Researcher: The target is a bacterial transcription activator effector binding protein, possibly just one domain of it. The binder is an antibody Fv, with each chain numbered sequentially as shown.

Target: MDNFKIIGISTETTNESMVDIENLWGKFWGENIADKIPNKVGDEFYAVYTDYESDYTGKYTLIIGFPVTTLDNIPDGFVGREIFVGKAKKYISKGKMPEAIIKTWTEIWQDAQLKRAYRADVTVHGQKYFDGDNAEIETYISIID

Starting binder: VH: QVQLVQSGAEVKKPGSSVKVSCKASGYNFNKYFIHWVRQAPGQGLEWMGWIVASTGKTQYNEKFKGRVTITADKSTSTAYMELSSLRSEDTAVYYCARFTLDSGYWGQGTTVTVSS VL: DIQMTQSPSSLSASVGDRVTITCKASQNIYFILAWYQQKPGKAPKSLISSASDLASGVPSRFSGSGSGTDFTLTISSLQPEDFATYFCQQGFLITATFGQGTKVEIK

Structure prediction before any mutation:
């Protein structure tokens, strides 16, 4: 997966609770964050998991936002980052959300042979995300070369 | 088919240690976590910790941290749980288990009796 | 820590009865909940995974439902071989926790 720039809203959290993640998504939809992000590359919104303190058992940063052409105009209260994923394993989540993506993450966490690099991991939400019981999204997990 | 076969029953004195083995077969041992769970007589199931067989990474229930050590031997597809400084309240059946989204597989259990 | 509260702790029922056991999580675990059956002197046996998926070889009288924090195991017509203790288990996130168990006694 190629490097990209993202502008979005963020939280620091752990996988010991979903509260921070649920609150960040609530803010993303409830405050119309998509309309406030300048210079979007396209219509797909990204969830980026980065700044891993260690591995999936430790702290990390979640960013919800859009890929952008520049980081020059970051609105107040937003973050901007350059994201490096590199070599990645692609997962496809199919079905009703959020159940489909939760199933994918549970499978990732339970795969003891997956050699994760913990550079950055990304879920891409395109038009198929809105297809209800037939929704489809892609998750890219950075892996060791 | 997935099987987890544990070592036999043990009788121990207070202050000693016990090491229980769990031999896995019928699946790729390195792909999954092995959990250890105990059950005191007439009581519920109590999670003790897990190991990632491929890396040796562990996580322990805080109640047992400092007394429990979980290890794995990839060459024999065997996990081990060692509990030290045994007390009478450690009398229980000890299980190894493999938990996934699709199923939970359990060893047959190992009875450990701690008595003076 | 995710705490699992299971109820009732015990019940007595007759063959043919519909039995309902509930399990409540202290936080949202979506659908990542399993049910186990344990007979005296035996290891737990998988009944239900992912809240509602029947494990291989489990009779269709067993069913699971629920999502989020509230989950139910139902036995539609209790049989003599269903005398056992039933446990829920959350497998969400990086740790596992169990309900306290429900002992089902045949009356």
């Amino acid at each position: 997966m190629d490097n990209f720039k993202i502008i979005g809203i963020s939280t620091e959290t752990t996988n010991e609770s979903m509260v921070d993640i649920e609150n960040l998504w609530g803010k993303f939809w409830g405050e119309n964050i998509a309309d406030k992000i300048p210079n979007k590359v396209g219509d797909e919104f990204y969830a980026v998991y980065t700044d891993y303190e260690s591995d999936y058992t430790g702290k990390y940063t979640l960013i919800i936002g859009f890929p952008v052409t520049t980081l020059d105009n970051i609105p107040d209260g937003f973050v901007g980052r350059e994201i490096f994923v590199g070599k990645a394993k692609k997962y496809i989540s199919k079905g009703k959300m959020p159940e489909a993506i939760i199933k994918t993450w549970t499978e990732i966490w339970q795969d003891a042979q997956l050699k994760r690099a913990y550079r950055a991991d990304v879920t891409v939400h395109g038009q198929k995300y809105f297809d209800g019981d037939n929704a489809e999204i892609e998750t890219y997990i950075s892996i060791i070369d | 088919q997935v099987q987890l076969v544990q070592s036999g029953a043990e009788v121990k004195k207070p202050g000693s240690s016990v090491k229980v083995s769990c031999k896995a077969s019928g699946y790729n041992f390195n792909k999954y976590f092995i959990h250890w769970v105990r059950q005191a007589p007439g009581q519920g199931l109590e999670w003790m910790g897990w190991i990632v067989a491929s890396t040796g990474k562990t996580q322990y229930n805080e109640k047992f941290k400092g007394r429990v050590t979980i290890t794995a031997d990839k060459s024999t597809s065997t996990a081990y749980m060692e509990l030290s400084s045994l007390r009478s309240e450690d009398t229980a059946v000890y299980y190894c288990a493999r938990f996934t989204l699709d199923s939970g597989y359990w060893g047959q259990g190992t009875t450990v009796t701690v008595s003076s | 820590d995710i705490q699992m509260t299971q109820s009732p702790s015990s019940l007595s029922a007759s063959v043919g009865d519909r039995v309902t056991i509930t399990c409540k999580a202290s936080q949202n675990i979506y659908f990542i909940l399993a049910w186990y059956q344990q007979k005296p002197g035996k290891a737990p046996k998988s009944l239900i995974s992912s809240a509602s998926d029947l494990a291989s070889g489990v009779p269709s009288r067993f069913s699971g439902s629920g999502s989020g924090t509230d989950f139910t195991l139902t036995i539609s017509s209790l049989q003599p071989e269903d005398f056992a203790t039933y446990f829920c288990q959350q497998g969400f996130l990086i740790t596992a926790t169990f309900g306290q168990g429900t002992k089902v006694e045949i009356k």

What is the site like?

Modeller: It includes a helical stretch from P98 to Q110, the loop running on to Q113, and patches around M18 and Y56. Nonpolar side chains such as I102 and W109 lie among charged ones such as E22, D55 and K103. All structures and binding effects here are computed predictions, not experimental findings.

Researcher: The first round combines heavy-chain T100V with light-chain Q27E and L93Y. T100 grazes target Q110, Q27 brushes E16, S17 and M18, and L93 rests against N15, E16 and W109. Is that positive, negative or null for affinity?

Modeller: Strongly negative, most likely, so the starting design remains the current lead. No reliable bound arrangement emerges. Glutamate may be repelled by target E16, or tyrosine may crowd its neighbours, but the substitutions can't be judged separately.

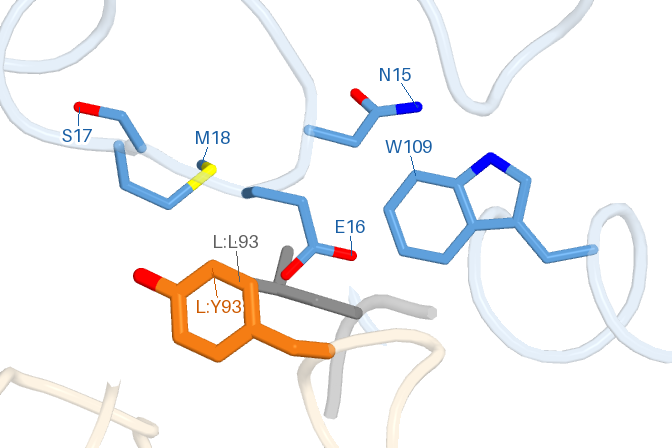
Light-chain L93Y near target N15, E16, M18 and W109, with the old side chain gray, the new one orange and target residues blue. Only one of the repeated predictions is pictured each time, with dashes for its possible hydrogen bonds; some don't hold up in repeat predictions, and the text doesn't count them.

Researcher: Next come heavy-chain K31H and light-chain F31R. K31 lies against target Q113 and hydrogen-bonds to A112, backbone to backbone. F31 contacts E99, I102 and K103. Should I worry about binding?

Modeller: Yes, it is predicted to worsen greatly, and both are dropped. The complex has no convincing pose. Arginine beside target K103 could be unfavourable, though histidine may equally be responsible.

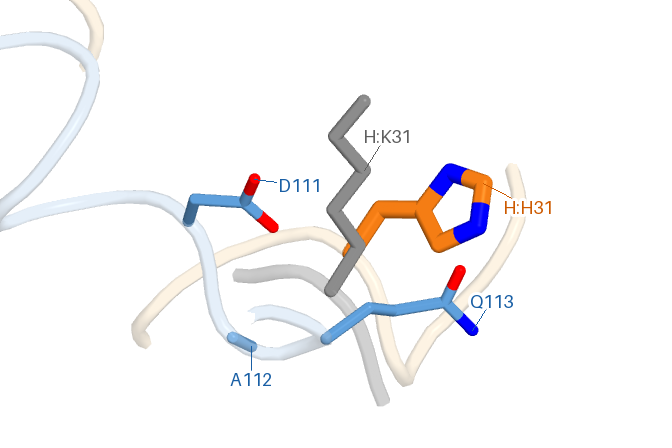
Heavy-chain K31H near target D111, A112 and Q113.

Researcher: What about heavy-chain K31I with V52M? K31 has those same contacts, and V52 sits against target A112. Stronger or weaker?

Modeller: Much weaker in the prediction, again without a dependable pose, so neither stays. Branched isoleucine or longer methionine may fit poorly against this loop. Both rounds replacing K31 fare badly, but neither isolates it.

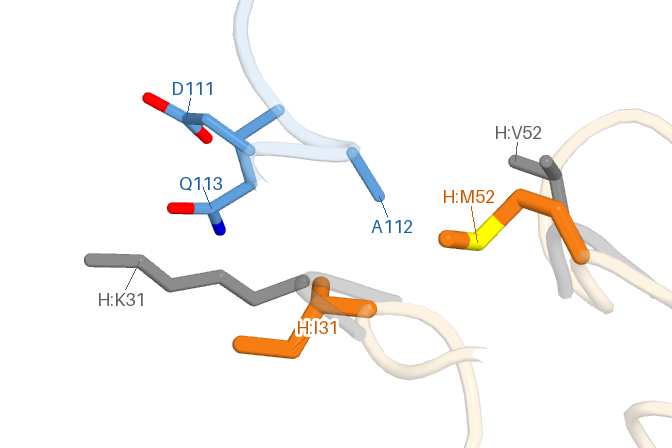
Heavy-chain K31I and V52M near target D111, A112 and Q113.

Researcher: How would you rate light-chain F31L alone, replacing the ring against target E99, I102 and K103?

Modeller: Strongly positive for predicted affinity, and it becomes the current lead. Leucine keeps E99 and K103 but leaves I102. Salt bridges appear from light-chain D53 to target K103 and from heavy-chain K31 to D111, while heavy-chain N30 loses Q113 and S54 loses its hydrogen bond to A112. A smaller nonpolar side chain probably lets the antibody settle differently against the helix.

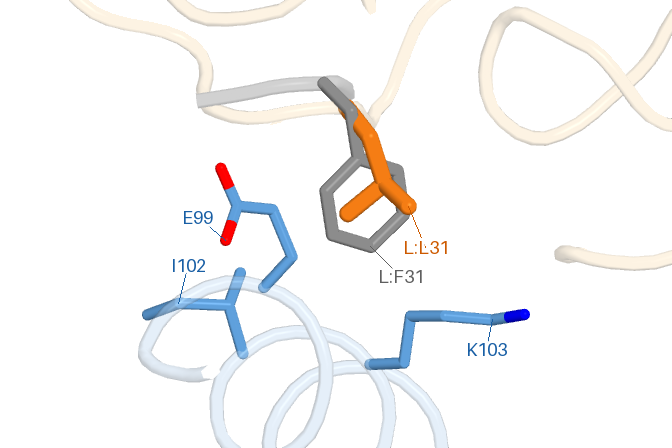
Light-chain F31L near target E99, I102 and K103.

Researcher: Light-chain I94 now nestles against target W109 and Q110. Could I94V damage binding?

Modeller: It seems to leave predicted binding alone, and the current lead stands. Valine reaches the same residues, and heavy-chain N30 regains Q113. Isoleucine's extra carbon apparently adds little in this setting.

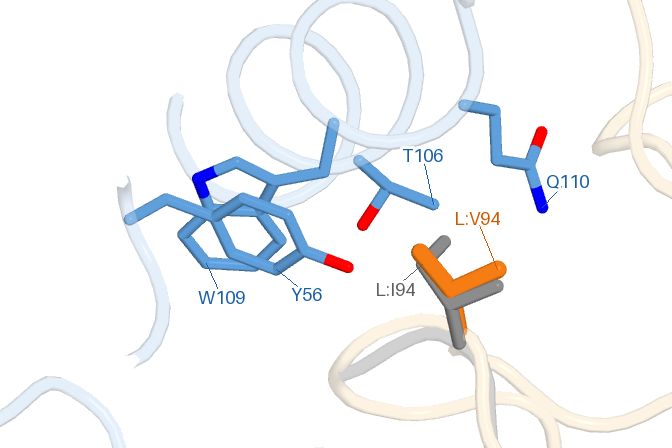
Light-chain I94V near target Y56, W109 and Q110.

Researcher: Heavy-chain K57 forms a salt bridge with target D55. Is binding stronger or weaker with K57V?

Modeller: Weaker, by the prediction, so lysine stays. Valine makes no lasting contact with the target. It has neither the reach nor the charge to pair with aspartate, which likely explains the loss.

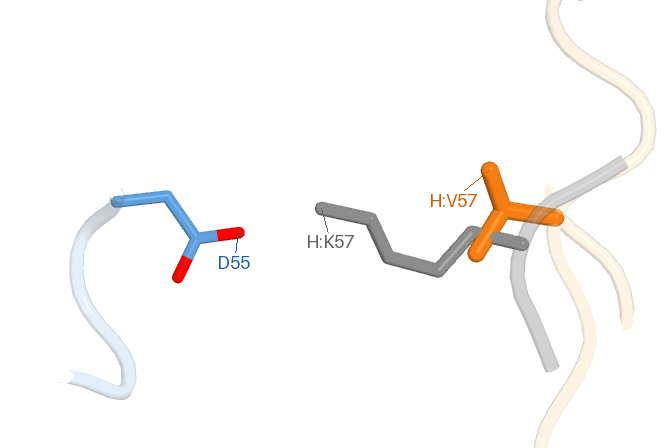
Heavy-chain K57V near target D55.

Researcher: Rate light-chain N28Y with Y30F. N28 only skims target E22, while Y30 hydrogen-bonds to E22 and covers M18, P98 and I102.

Modeller: Negative for affinity, most likely, and the pair is discarded. Phenylalanine keeps the nonpolar contacts but lacks the hydroxyl for E22, and Y28 merely brushes M18 and E22. Light-chain S67 also loses a hydrogen bond to target E99, though L93 gains one to Y56 through its backbone. Keeping a bulky ring without its polar partner may be costly, but Y28 could also be responsible.

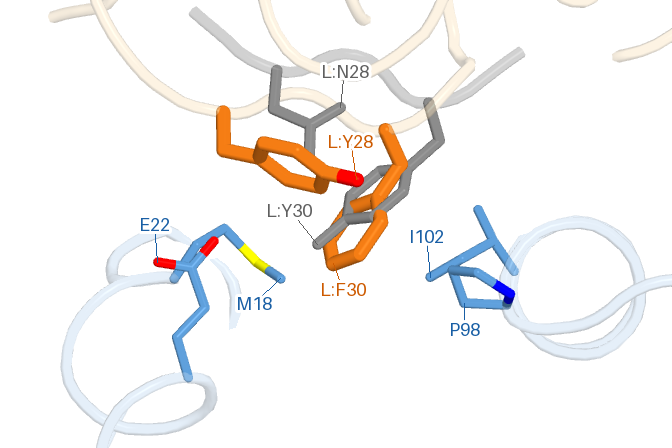
Light-chain Y30F and N28Y near target M18, E22, P98 and I102.

Researcher: Heavy-chain F33 presses on target Q110, and heavy-chain F99 just reaches it. Are F33I and F99Y cause for concern?

Modeller: Yes, modelled binding falls sharply, so both phenylalanines stay. I33 only grazes W109 and Q110, and Y99 remains marginal. Despite some new contacts from the second heavy-chain loop, heavy-chain N28 loses its hydrogen bond to Q113 and K31 its salt bridge to D111. The flat ring at 33 may support this edge of the interface, although the added hydroxyl at 99 could also disturb it.

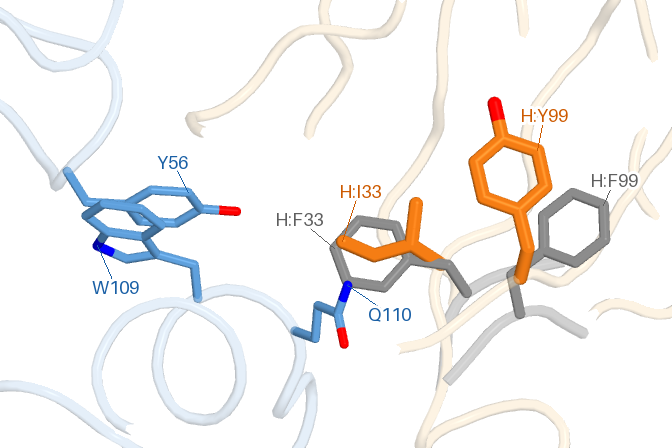
Heavy-chain F33I and F99Y near target Y56, W109 and Q110.

Researcher: Heavy-chain L101 lies along target K103, T106 and E107. Stronger or weaker with L101V?

Modeller: Neither; the prediction is about equal, and leucine is retained. Valine keeps K103 and T106, gives up E107 and makes a backbone hydrogen bond to Q110. Heavy-chain D102 gains a salt bridge to K103. These changes may roughly cancel.

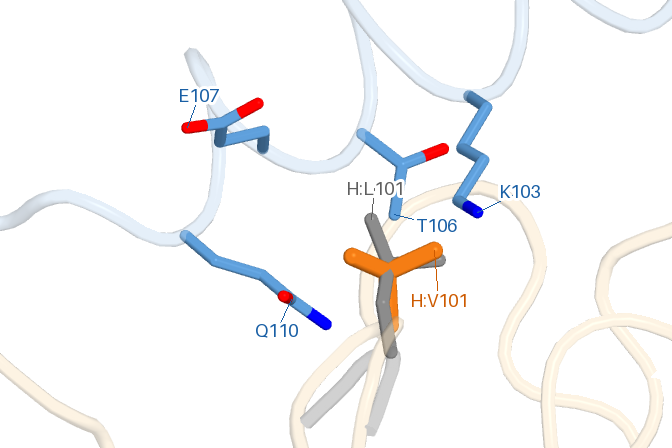
Heavy-chain L101V near target K103, T106, E107 and Q110.

Researcher: Now rate light-chain Q27N, L93S and I94V together. Q27 has no persistent contact, L93 meets target N15, E16 and W109, and I94 meets W109 and Q110.

Modeller: Null for affinity, most likely, so none is carried forward. N27 stays clear of the target, S93 brushes W109, and V94 contacts Y56 and W109. Heavy-chain F33 and W50 gain packing, perhaps offsetting losses such as the salt bridge from light-chain D53 to K103.

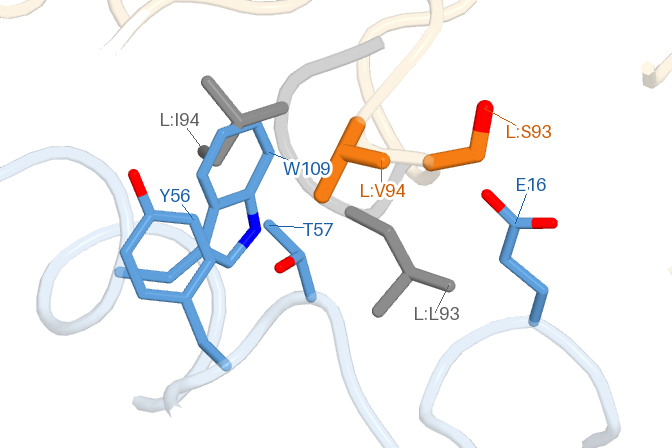
Light-chain I94V and L93S near target E16, Y56, T57 and W109, with the old binder laid onto the new pose.

Researcher: Back to heavy-chain L101, beside target K103, T106 and E107. Might L101Q hurt binding?

Modeller: Yes, a large drop is predicted, and it is rejected. Glutamine still contacts K103 and T106 and even hydrogen-bonds to the K103 backbone, but contacts elsewhere disappear, including light-chain S67 with E99. Since valine is tolerated, this spot probably prefers a nonpolar side chain. Burying an amide can cost more than a hydrogen bond repays.

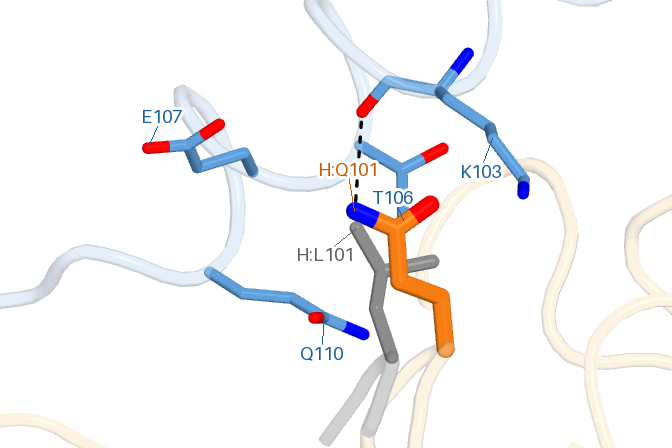
Heavy-chain L101Q near target K103, T106, E107 and Q110.

Researcher: Heavy-chain K57M replaces the partner of target D55, and light-chain F92Y changes a ring resting on M18. Together, stronger or weaker?

Modeller: Predicted to be weaker, so both are set aside. Y92 keeps M18 and adds W109, but M57 makes no stable contact. Methionine is long yet uncharged, so the result agrees with K57V in pointing to the salt bridge. The effect of F92Y itself is unresolved.

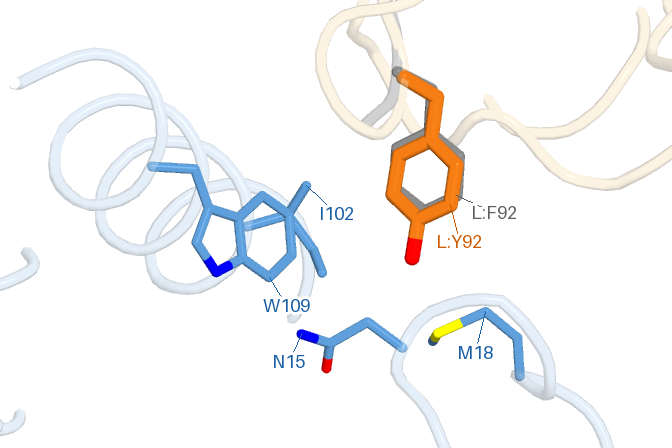
Light-chain F92Y near target N15, M18, I102 and W109.

Researcher: How do heavy-chain N30S and K57S with light-chain Y30I rate? N30 skims target A112 and Q113, K57 pairs with D55, and Y30 contacts M18, P98 and I102 while bonding to E22.

Modeller: Strongly negative for expected affinity, and the current lead holds. No trustworthy complex is predicted. Losing the charge at 57 plausibly contributes, but this says little about isoleucine at light-chain 30 on its own.

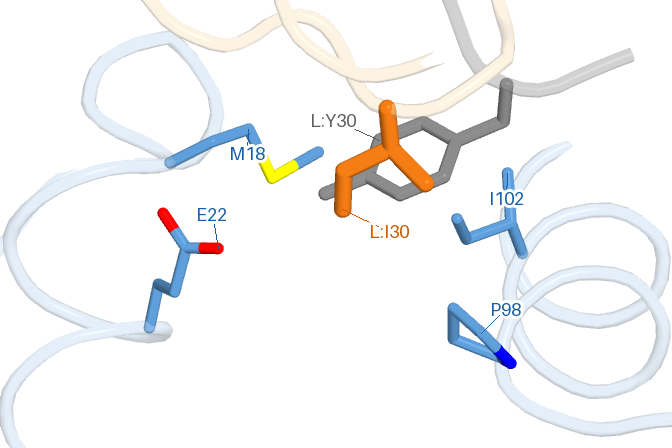
Light-chain Y30I near target M18, E22, P98 and I102.

Researcher: Next are light-chain Y30V, L93S and A96S. Y30 has those same contacts, L93 lies against target N15, E16 and W109, and A96 has no regular partner. Should I worry?

Modeller: No, binding is predicted to improve, and all three enter the current lead. V30 contacts P98, E99 and I102 without the E22 bond, so that bond is evidently dispensable here. S93 touches its neighbours only lightly, and S96 stays off the target. Heavy-chain F33, W50 and V52 gain W109, Y56 and A112 respectively, although K31 loses its packing against D111. Less light-chain bulk may let the heavy chain seat better, but no single substitution can take the credit.

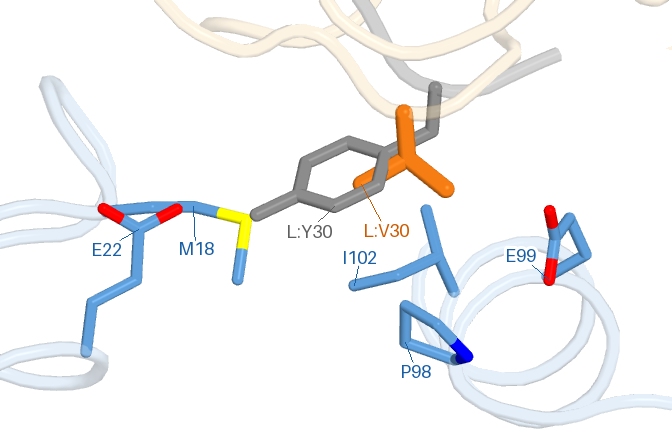
Light-chain Y30V near target M18, E22, P98, E99 and I102.

Researcher: Light-chain L31 contacts target E99 and K103, and light-chain I94 now sits by E16 and T57. Stronger or weaker with L31V and I94V?

Modeller: Stronger in the prediction, and this becomes the current lead. V31 keeps its partners, while V94 shifts to Y56 and W109. Light-chain N28 gains M18, and I32 gains K103. Compact side chains may allow a closer fit. I94V alone was neutral earlier, but its surroundings have changed, so either substitution could matter.

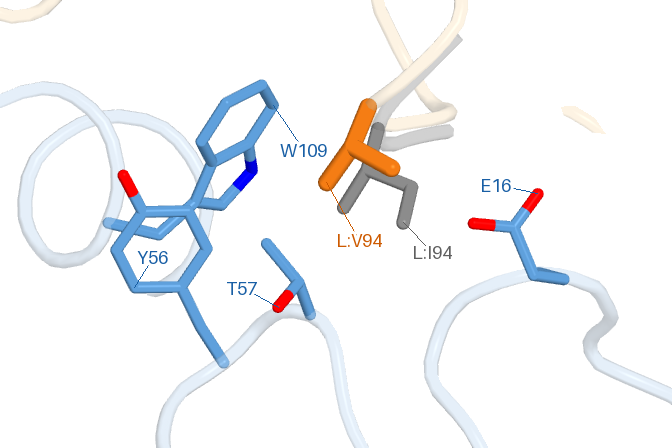
Light-chain I94V near target E16, Y56, T57 and W109.

Researcher: Rate light-chain S93T, where serine makes only glancing contact with target E16 and W109.

Modeller: Null for affinity, most likely, and serine stays. Threonine's extra methyl rests against E16, apparently adding little beside that charged residue.

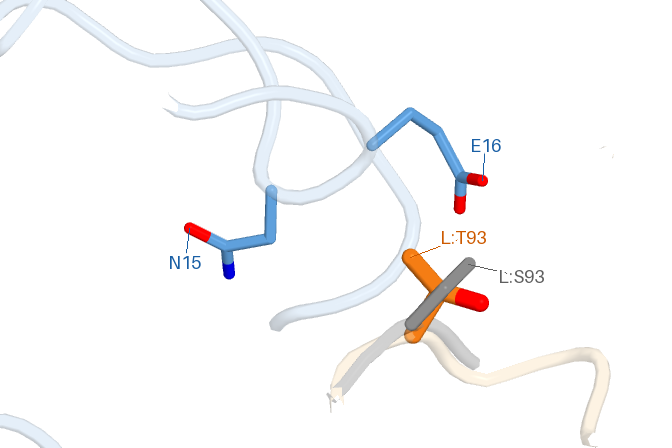
Light-chain S93T near target N15 and E16.

Researcher: Light-chain V94 sits against target Y56 and W109. Does V94T put binding at risk?

Modeller: Predicted binding seems unchanged, and valine is kept. Threonine contacts both rings too, suggesting that their shared branched shape matters more than polarity.

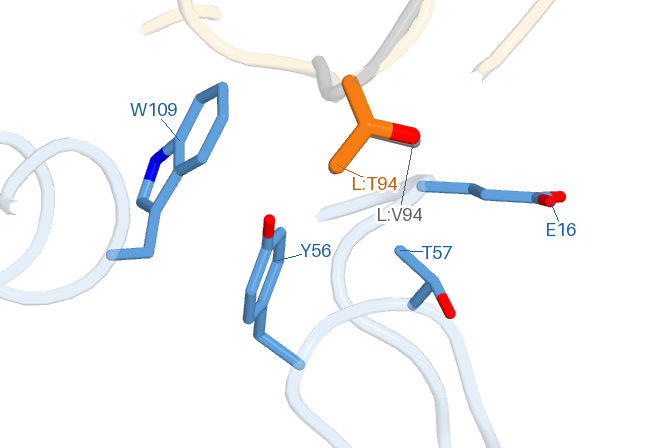
Light-chain V94T near target E16, Y56, T57 and W109.

Researcher: Which design comes out best overall?

Modeller: The one carrying light-chain Y30V, F31V, L93S, I94V and A96S, with the heavy chain unchanged. Its interface is confidently modelled, and it is predicted to bind far better than the start.

Final binder: VH: QVQLVQSGAEVKKPGSSVKVSCKASGYNFNKYFIHWVRQAPGQGLEWMGWIVASTGKTQYNEKFKGRVTITADKSTSTAYMELSSLRSEDTAVYYCARFTLDSGYWGQGTTVTVSS VL: DIQMTQSPSSLSASVGDRVTITCKASQNIVVILAWYQQKPGKAPKSLISSASDLASGVPSRFSGSGSGTDFTLTISSLQPEDFATYFCQQGFSVTSTFGQGTKVEIK

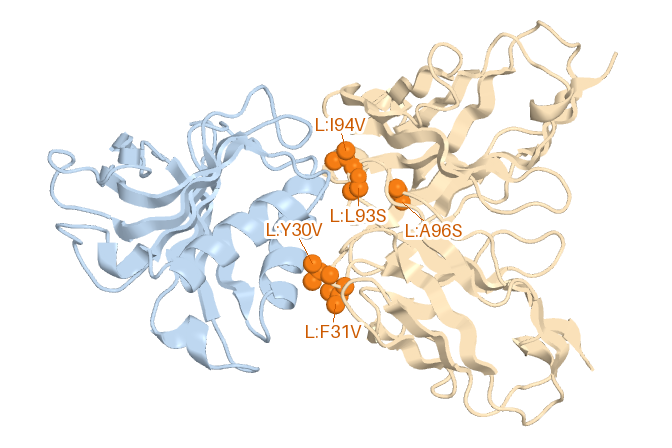
The whole final complex, with the target pale blue, the binder pale orange and side chains that differ from the start as orange spheres.

Researcher: So what does this target want from a binder?

Modeller: The predictions favor compact nonpolar side chains at light-chain 30 and 31, against target P98, E99, I102 and K103, with the clearest evidence for shrinking the ring at 31. Light-chain I32 and F92 also cover I102, though their contributions are never isolated. Light-chain 94 suits valine or threonine against Y56 and W109, and 93 accepts serine or threonine.

On the heavy chain, they favor lysine at 57 for target D55, and leucine or valine at 101 against K103 and T106. More tentatively, they favor keeping F33 over W109 and Q110, and K31 and V52 along the A112 loop. The changes they most clearly disfavor are removing the charge at heavy-chain 57 and placing glutamine at heavy-chain 101.